# Substitutions in a minibinder against a flavin reductase like protein

The target is a flavin reductase like domain-containing protein from Chloroflexota.

Target sequence: MAIDPQLFKQAMSQWASGVTIITTRLPDGEIKGMTASSFTSVSMNPYLILICVAKKLYTHEVLLHSDVFAVNILNSAQIEIAQIFAGMRPDITDRFAHVGYTTADTGAPILPDVSGWLDCRKYQTIDAGDHTIFIGEVVSAYGATDKAPLVYFNRQWGSFMPSSS

Starting binder sequence: QSVPEIVEELFQNVQNFLEFMLDYDLDEEELEKLYRKRAEIRMRNEPDPERRAEVERLLLERMRRDMAEQ

Predicted starting complex, target first:
């Protein structure tokens, strides 16, 4: 018996997460990016992380043909960047020109002023129903310790506030 | 940028949004509102009203085709 989709979505909406922009570069040089929250660490020997991307999305097709991707972890001041790469600013037609980017080791775009980023070579792909799990081996990384993370919870943008005690 | 290119771009943008927001179960009326709003925002500076109307019409046709394939 399949679970009621509304119950699944209600449960998942209670999982507070950071917000990332997954970026990649095709062998022909084309770059793409997408807002995502399905990211986690996997291993420290080797250093692996994963992302999960729906098979119906164009970014999935791009990631299948790319050797590299980066995970850009947004800070609480970067809601606009999250909205742009989630398709909420269709008035902005060249997202990377608007936002700007640099690169580290792989050529995958690194976004400016993010809370942290992980630059990855594709390590493994795993077919998982209507999504693909892309595991990346981290080849360089950065973490700023002075920025509050952008948080997504209960379908709302927010930030982290440490406990007073 | 051509009308077909704008329409496909908008369609893909909404699909990304629905995936991120986990809003796969919107009914047709709710989806129409979402797609119309995205077209309105994208075309807000387009001076030709016929071109604005064409983008919206074709985008809704694309949405309905996707729904029929579900």

All structures and binding effects described here, however plausible, are computed predictions rather than measurements.

## Design 1: Q15->D

In the starting binder, our first parent, Q15 on helix 1 hydrogen-bonds to target K56. Comparing Q15->D with the parent, predicted binding favors the parent. Aspartate might seem a natural partner for lysine, but the variant cannot be placed reliably on the target, so its contacts offer no explanation.

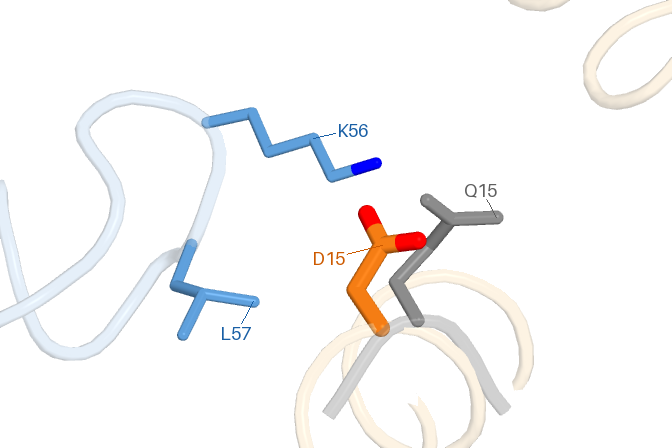
Q15->D near target K56 and L57, with the old side chain gray, the new one orange and target residues blue. Throughout, dashed lines are the polar contacts of just the one model drawn; the description keeps to bonds found in a majority of the models.

## Design 2: N16->E and D23->W

N16 on helix 1 only grazes target L57 and A86, while D23 in the following loop forms a salt bridge with target R155. Together, the substitutions make the binder more potent in prediction, and both are carried forward.

E16 rests against target A86 and forms a salt bridge with R95. W23 merely brushes target K9 and R155, and binder R44 loses its bridge to target D91. The new charge pair is a plausible source of the gain, although neither substitution is tested alone.

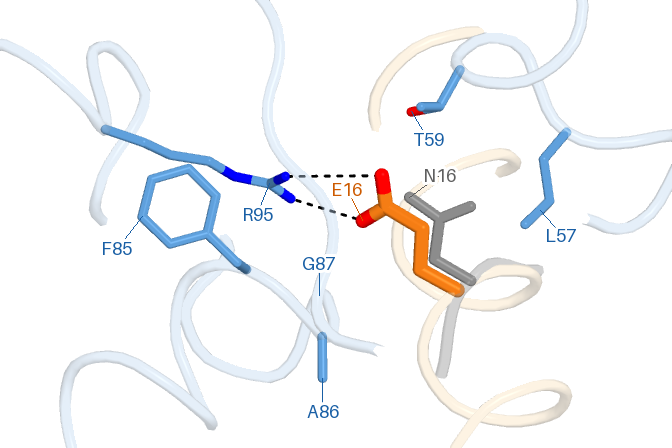
N16->E among target L57, A86, G87 and R95.

## Design 3: R38->Y

R38 on helix 2 hydrogen-bonds to the backbone of target G87 and lies against P90. With R38->Y introduced, predicted affinity rises, and this design becomes the parent. Y38 keeps both interactions and adds packing against target G87, while the bridge from binder R44 to target D91 returns. A flat ring probably suits this glycine- and proline-containing loop better than a flexible chain does.

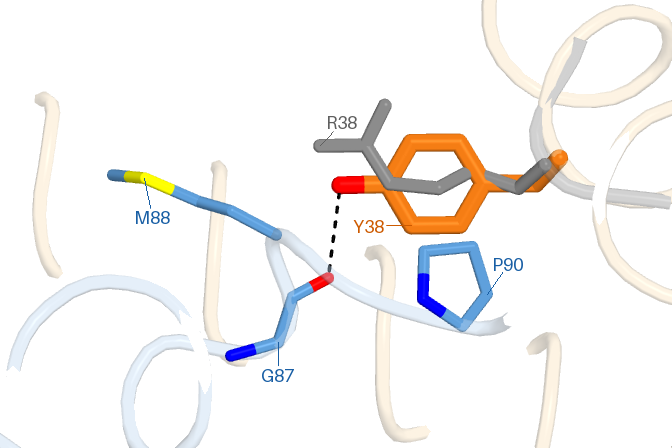
R38->Y beside target G87, M88 and P90.

## Design 4: F20->A and R42->T

F20 on helix 1 nestles among target T35, A86, M88, Y152 and W157, and R42 on helix 2 contacts target T93. The computed verdict on this pair is a severely impaired binder. A20 retains only target T35, and T42 just skims target P90 and D91. Emptying a largely hydrophobic pocket is probably costly, but either substitution could contribute.

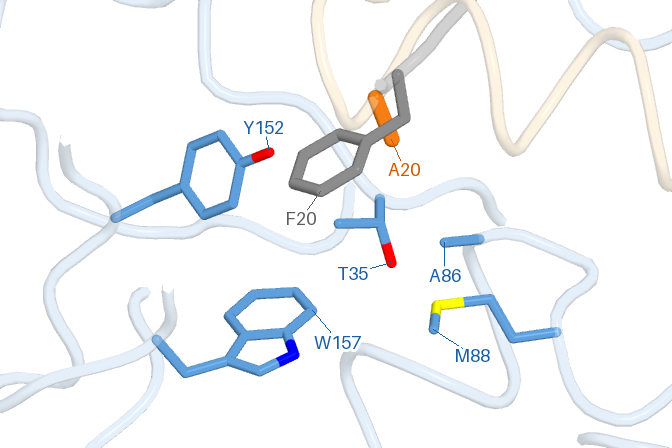
F20->A among target T35, A86, M88, Y152 and W157.

## Design 5: F17->S

F17 on helix 1 leans on target M88, and its backbone hydrogen-bonds to that of target A86. Against F17->S, the parent has a large predicted advantage. S17 touches target A86 and hydrogen-bonds to R95, but the binder shifts, and its N13 loses target G87 and R95. The ring's contact with methionine apparently helps seat the helix.

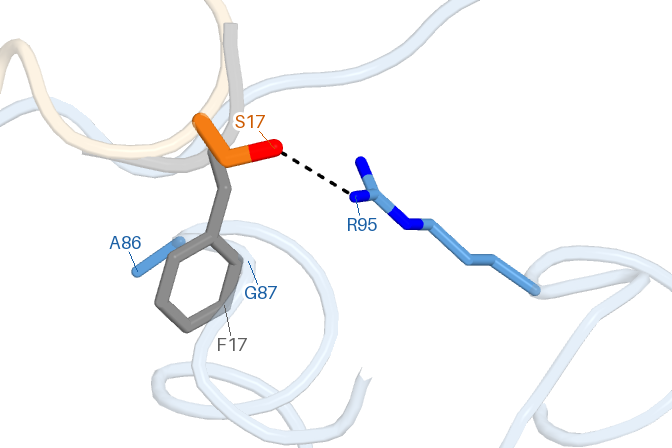
F17->S near target A86, G87 and R95, with the old binder overlaid on the new pose.

## Design 6: R42->L

Here R42, which contacts target T93, changes alone. Leucine is predicted to render the binder far less potent. L42 hardly reaches target P90 and misses T93, and binder R44 loses its bridge to target D91. Arginine's length and polarity may both matter here, and neither leucine nor threonine supplies the combination.

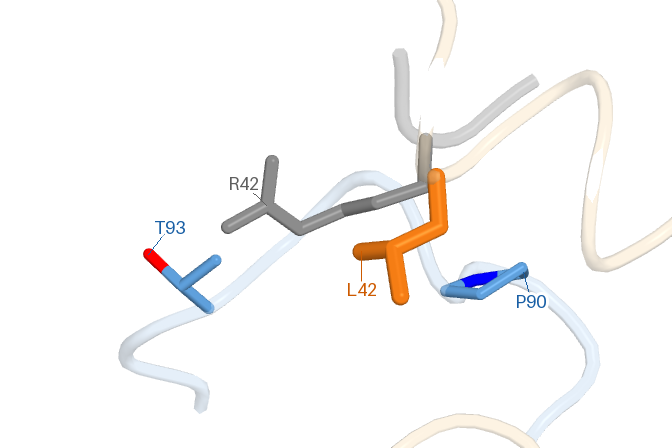
R42->L near target P90 and T93.

## Design 7: N13->Y and F20->I

N13 on helix 1 touches target G87 and hydrogen-bonds to R95, while F20 occupies the pocket lined by target M88, Y152 and W157. With both replaced, modelled affinity falls sharply.

The binder shifts, with Y13 against target P90 and I20 against target M34, T35 and A86, out of contact with the pocket's aromatic residues. A poorly filled pocket and added bulk at position 13 are both possible causes.

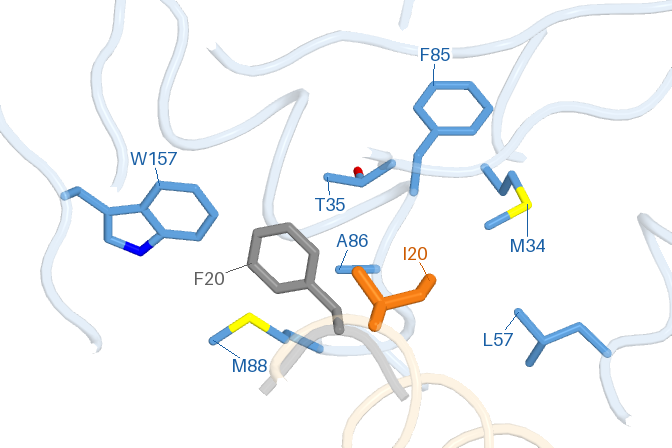
F20->I among target M34, T35, A86, M88 and W157.

## Design 8: E16->M and D25->I

E16 touches target G87 and pairs with R95, and the binder's loop residue D25 hydrogen-bonds to target Q6. The predicted verdict is an impaired binder. M16 now lies against target M34 and A86, and I25 against target P5 and K9. Nonpolar contact seems not to repay the lost polar interactions, though the two effects cannot be separated.

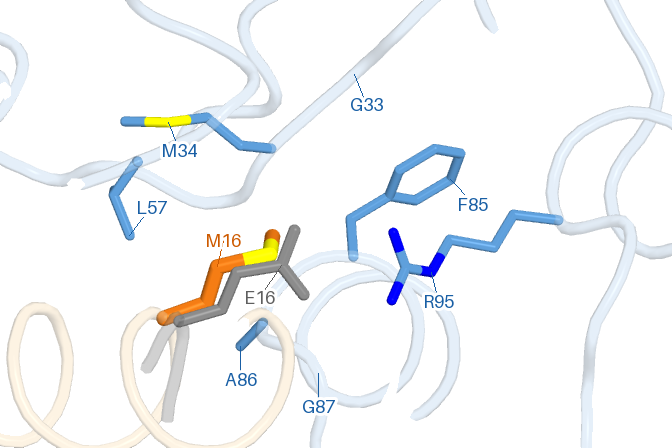
E16->M near target M34, A86, G87 and R95.

## Design 9: F20->Q

This design changes only F20, whose ring reaches target M88, Y152 and W157. Between F20->Q and the parent, the computed advantage goes to the parent. Q20 contacts target M34 and T35 and hydrogen-bonds to the T35 backbone, while binder M21 picks up target A86, Y152 and W157. These gains may cushion the loss of the ring without making up for it.

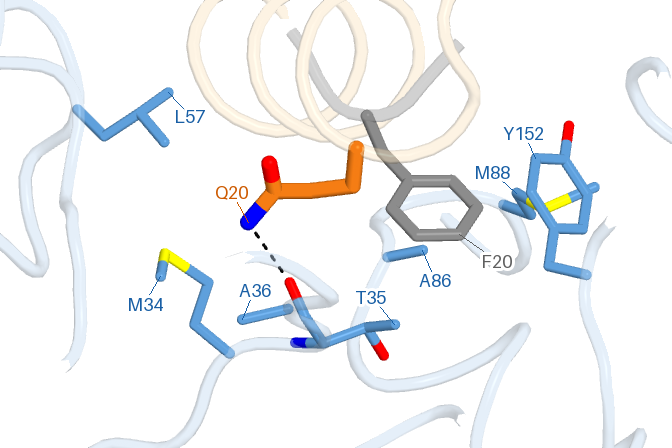
F20->Q among target M34, T35, A86, M88 and Y152.

## Design 10: F20->K

Lysine now replaces F20 and its contacts with the same pocket. The substitution leaves the binder much less potent in prediction. No dependable bound arrangement emerges, so there are no contacts to interpret, but burying a charge among hydrophobic side chains is generally expensive.

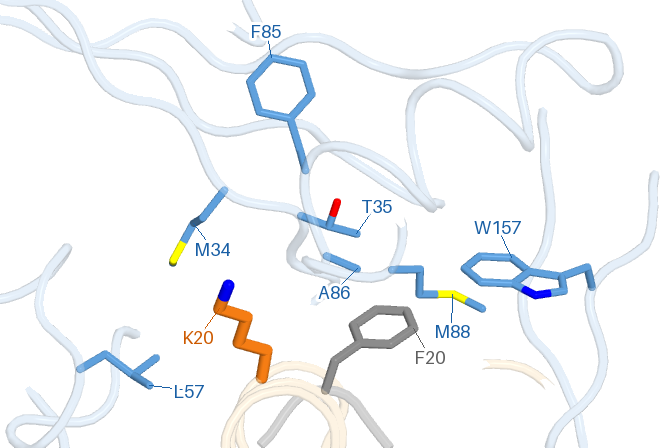
F20->K near target M34, T35, M88 and W157.

## Design 11: L22->T

L22, in the loop after helix 1, has only glancing contact with target K9 and M12. With threonine there, predicted affinity holds steady, and the parent is kept. T22 just brushes target K9, suggesting that neither side chain contributes much.

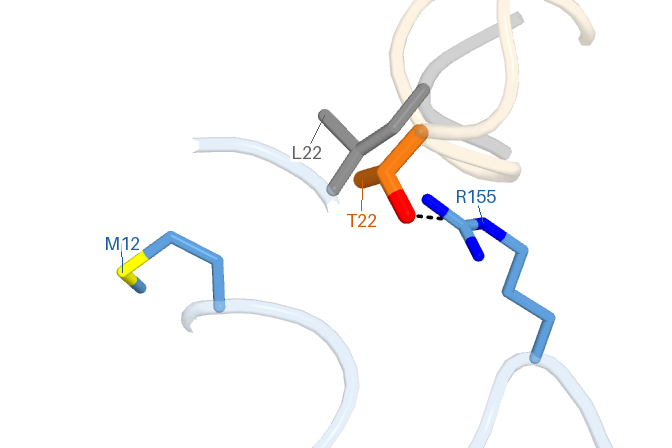
L22->T near target M12 and R155.

## Design 12: Y24->Q

Y24, in the same binder loop, rests on target K9. The Y24->Q variant is computed to be an equivalent binder and is not carried forward. Q24 makes no lasting target contact, while binder Q12 gains one with target Y58. The tyrosine's contact appears dispensable.

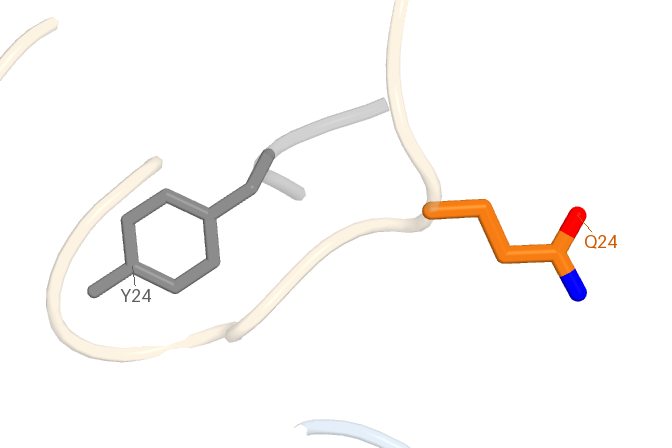
Y24->Q, with the old binder overlaid on the new pose and no target residue near enough to draw.

## Design 13: M21->Q

M21, at the end of helix 1, touches target M88. M21->Q ties with the parent in predicted binding, so methionine stays. Q21 keeps that contact and hydrogen-bonds to target Y152 and, through its own backbone, to target R155. The new bonds may only repay the cost of taking polar groups out of water.

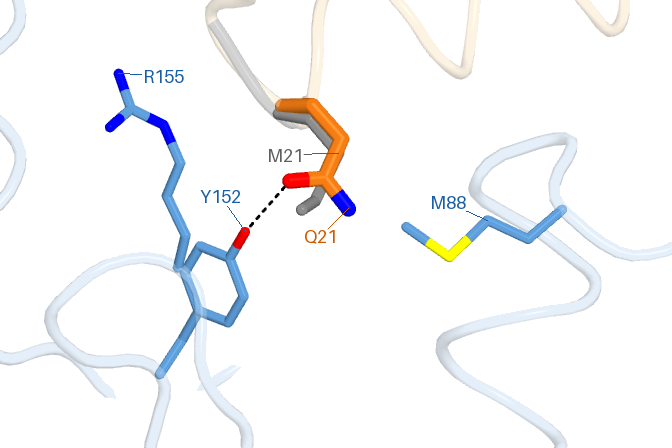
M21->Q beside target M88, Y152 and R155.

## Design 14: L22->G

L22, which scarcely meets target K9 and M12, now loses its side chain entirely. L22->G yields a binder predicted to be more potent, and it becomes the parent. The G22 backbone hydrogen-bonds to target K9. Since threonine makes little difference here, the likely benefit is glycine's freedom to adopt backbone angles that other residues disfavor.

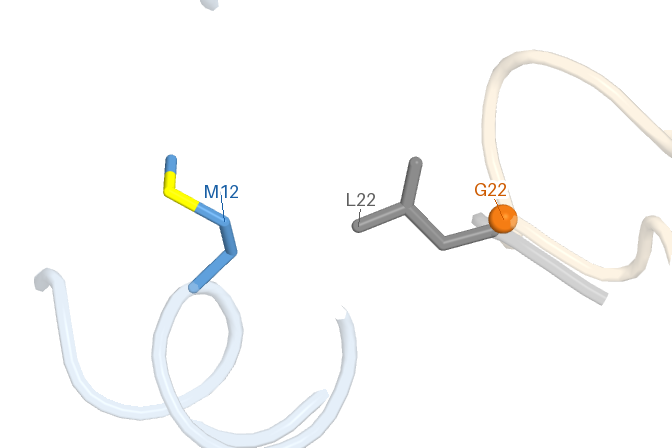
L22->G near target M12.

## Design 15: F20->M and Y38->F

F20 fills its pocket, while Y38 lies on target G87 and P90 and hydrogen-bonds to the G87 backbone. With these two substitutions, expected affinity drops.

M20 keeps most of the pocket contacts but loses target M88. F38 lies along target G87, M88 and P90 with no hydroxyl to donate a hydrogen bond, and binder N13 loses its bond to target R95. The missing ring, the missing hydroxyl or both could be responsible.

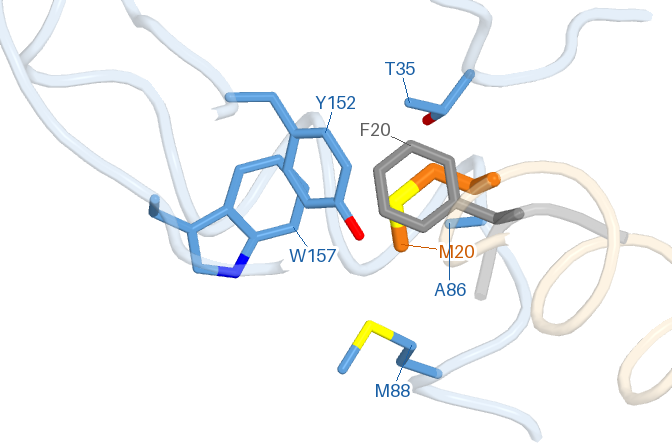
F20->M among target T35, A86, M88, Y152 and W157.

## Design 16: Q12->E and W23->L

Q12 on helix 1 contacts target Y58 and hydrogen-bonds to its backbone, whereas W23 has no stable partner on the target. The predicted verdict is an improved binder, and both substitutions pass into the parent.

E12 stays against target Y58 and forms a salt bridge with K32, while L23 also lacks a stable partner. The added charge pair is an attractive explanation, but an effect of leucine on the loop cannot be excluded.

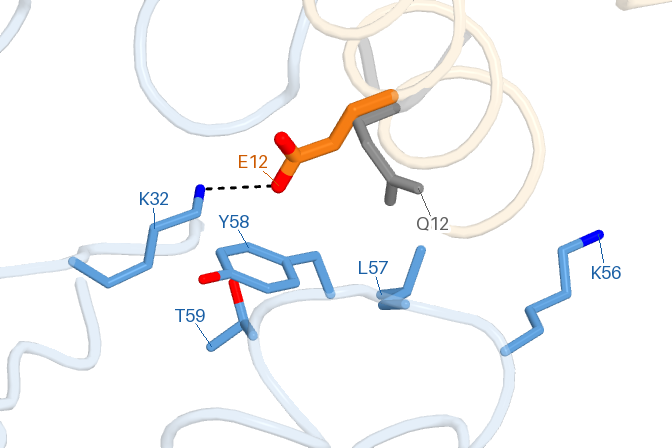
Q12->E near target K32, K56 and Y58.

## Design 17: E19->W and Y38->E

E19 on helix 1 touches target A54 and L57 and hydrogen-bonds to H131. Y38 bonds to the backbone of target G87 and rests on P90. Set against this variant, the parent is strongly favored in computed binding.

W19 keeps the glutamate's partners and adds target M34 and A36. E38 retains only target P90, and binder F20 loses target M88. Removing the tyrosine probably hurts, and tryptophan may also disturb the neighboring pocket.

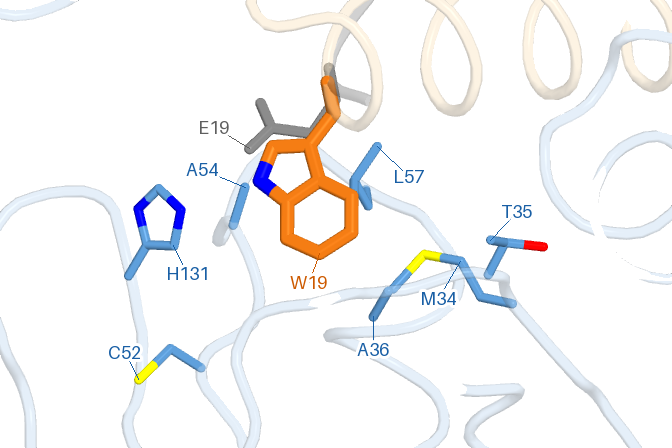
E19->W among target M34, A36, A54, L57 and H131.

## Design 18: N13->T and Q15->M

N13 touches target G87 and hydrogen-bonds to R95, and Q15 bonds to target K56. With both replaced, predicted affinity is essentially unchanged, and the parent stays. T13 contacts target G87 and P90, M15 lies along target K56, and binder E12 loses its bridge to target K32. New packing may offset the lost polar interactions.

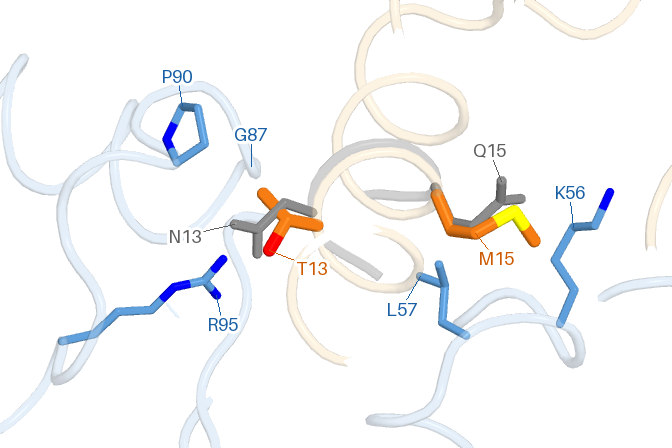
N13->T and Q15->M near target K56, G87, P90 and R95.

## Design 19: E19->Y

E19, with its contacts to target A54, L57 and H131, now changes alone. The prediction is an equivalent binder, so glutamate is retained. Y19 rests on target A54, K56 and L57 without the bond to H131. Binder D66 gains a salt bridge to target K56 as binder E12 loses its own to target K32, and these exchanges may roughly cancel.

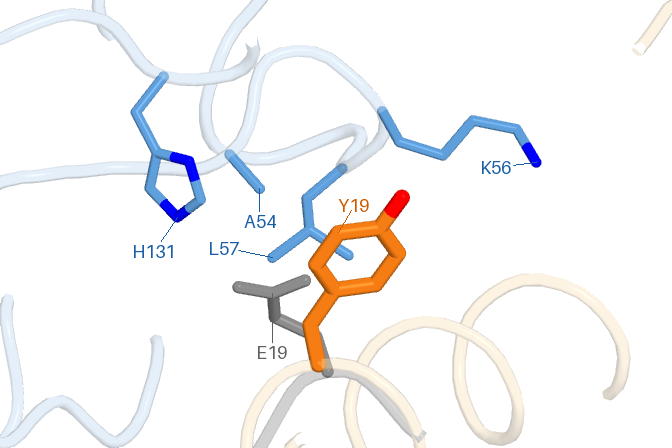
E19->Y beside target A54, K56, L57 and H131.

## The best design and what the target favors

Design 16 is the best of the series. It carries Q12->E, N16->E, L22->G, D23->L (by way of tryptophan) and R38->Y. Its interface is modelled with confidence, and its predicted binding is far better than that of the starting binder.

Final sequence: QSVPEIVEELFENVQEFLEFMGLYDLDEEELEKLYRKYAEIRMRNEPDPERRAEVERLLLERMRRDMAEQ

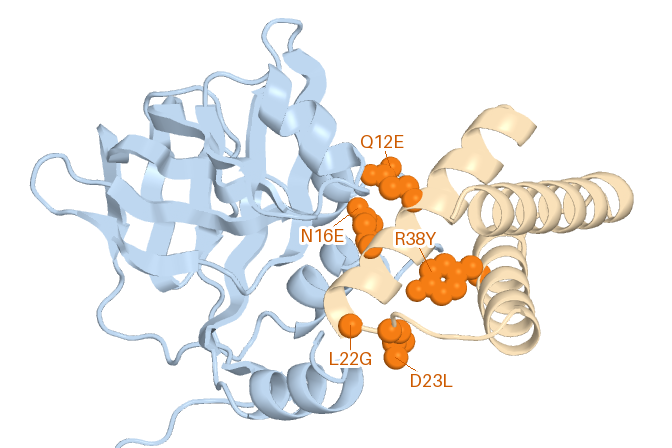
The final complex, with the target pale blue, the binder pale orange and side chains that differ from the start as orange spheres.

The predictions favor two phenylalanines on binder helix 1: F17 against target M88, and F20 in the pocket formed by target T35, A86, M88, Y152 and W157. On helix 2, they favor tyrosine at 38, offering a ring and a hydrogen bond to the target's G87 to P90 loop, and a long arginine at 42 to reach target T93.

Around this core, the preferred designs place glutamates at binder positions 12 and 16, facing target K32 and R95, although each arrives with a second substitution. Glycine is favored at 22. Binder positions 19, 21 and 24 are more forgiving, accepting tyrosine, glutamine and glutamine respectively, and 13 and 15 tolerate threonine and methionine together.

The predictions argue against aspartate at 15, serine at 17, shorter side chains at 42 and nonaromatic residues at 20, especially lysine. Both paired changes that remove Y38 also fare worse. Extra contacts alone do not ensure better predicted binding, so keep the aromatic anchors and R42, then match the target's charges around them.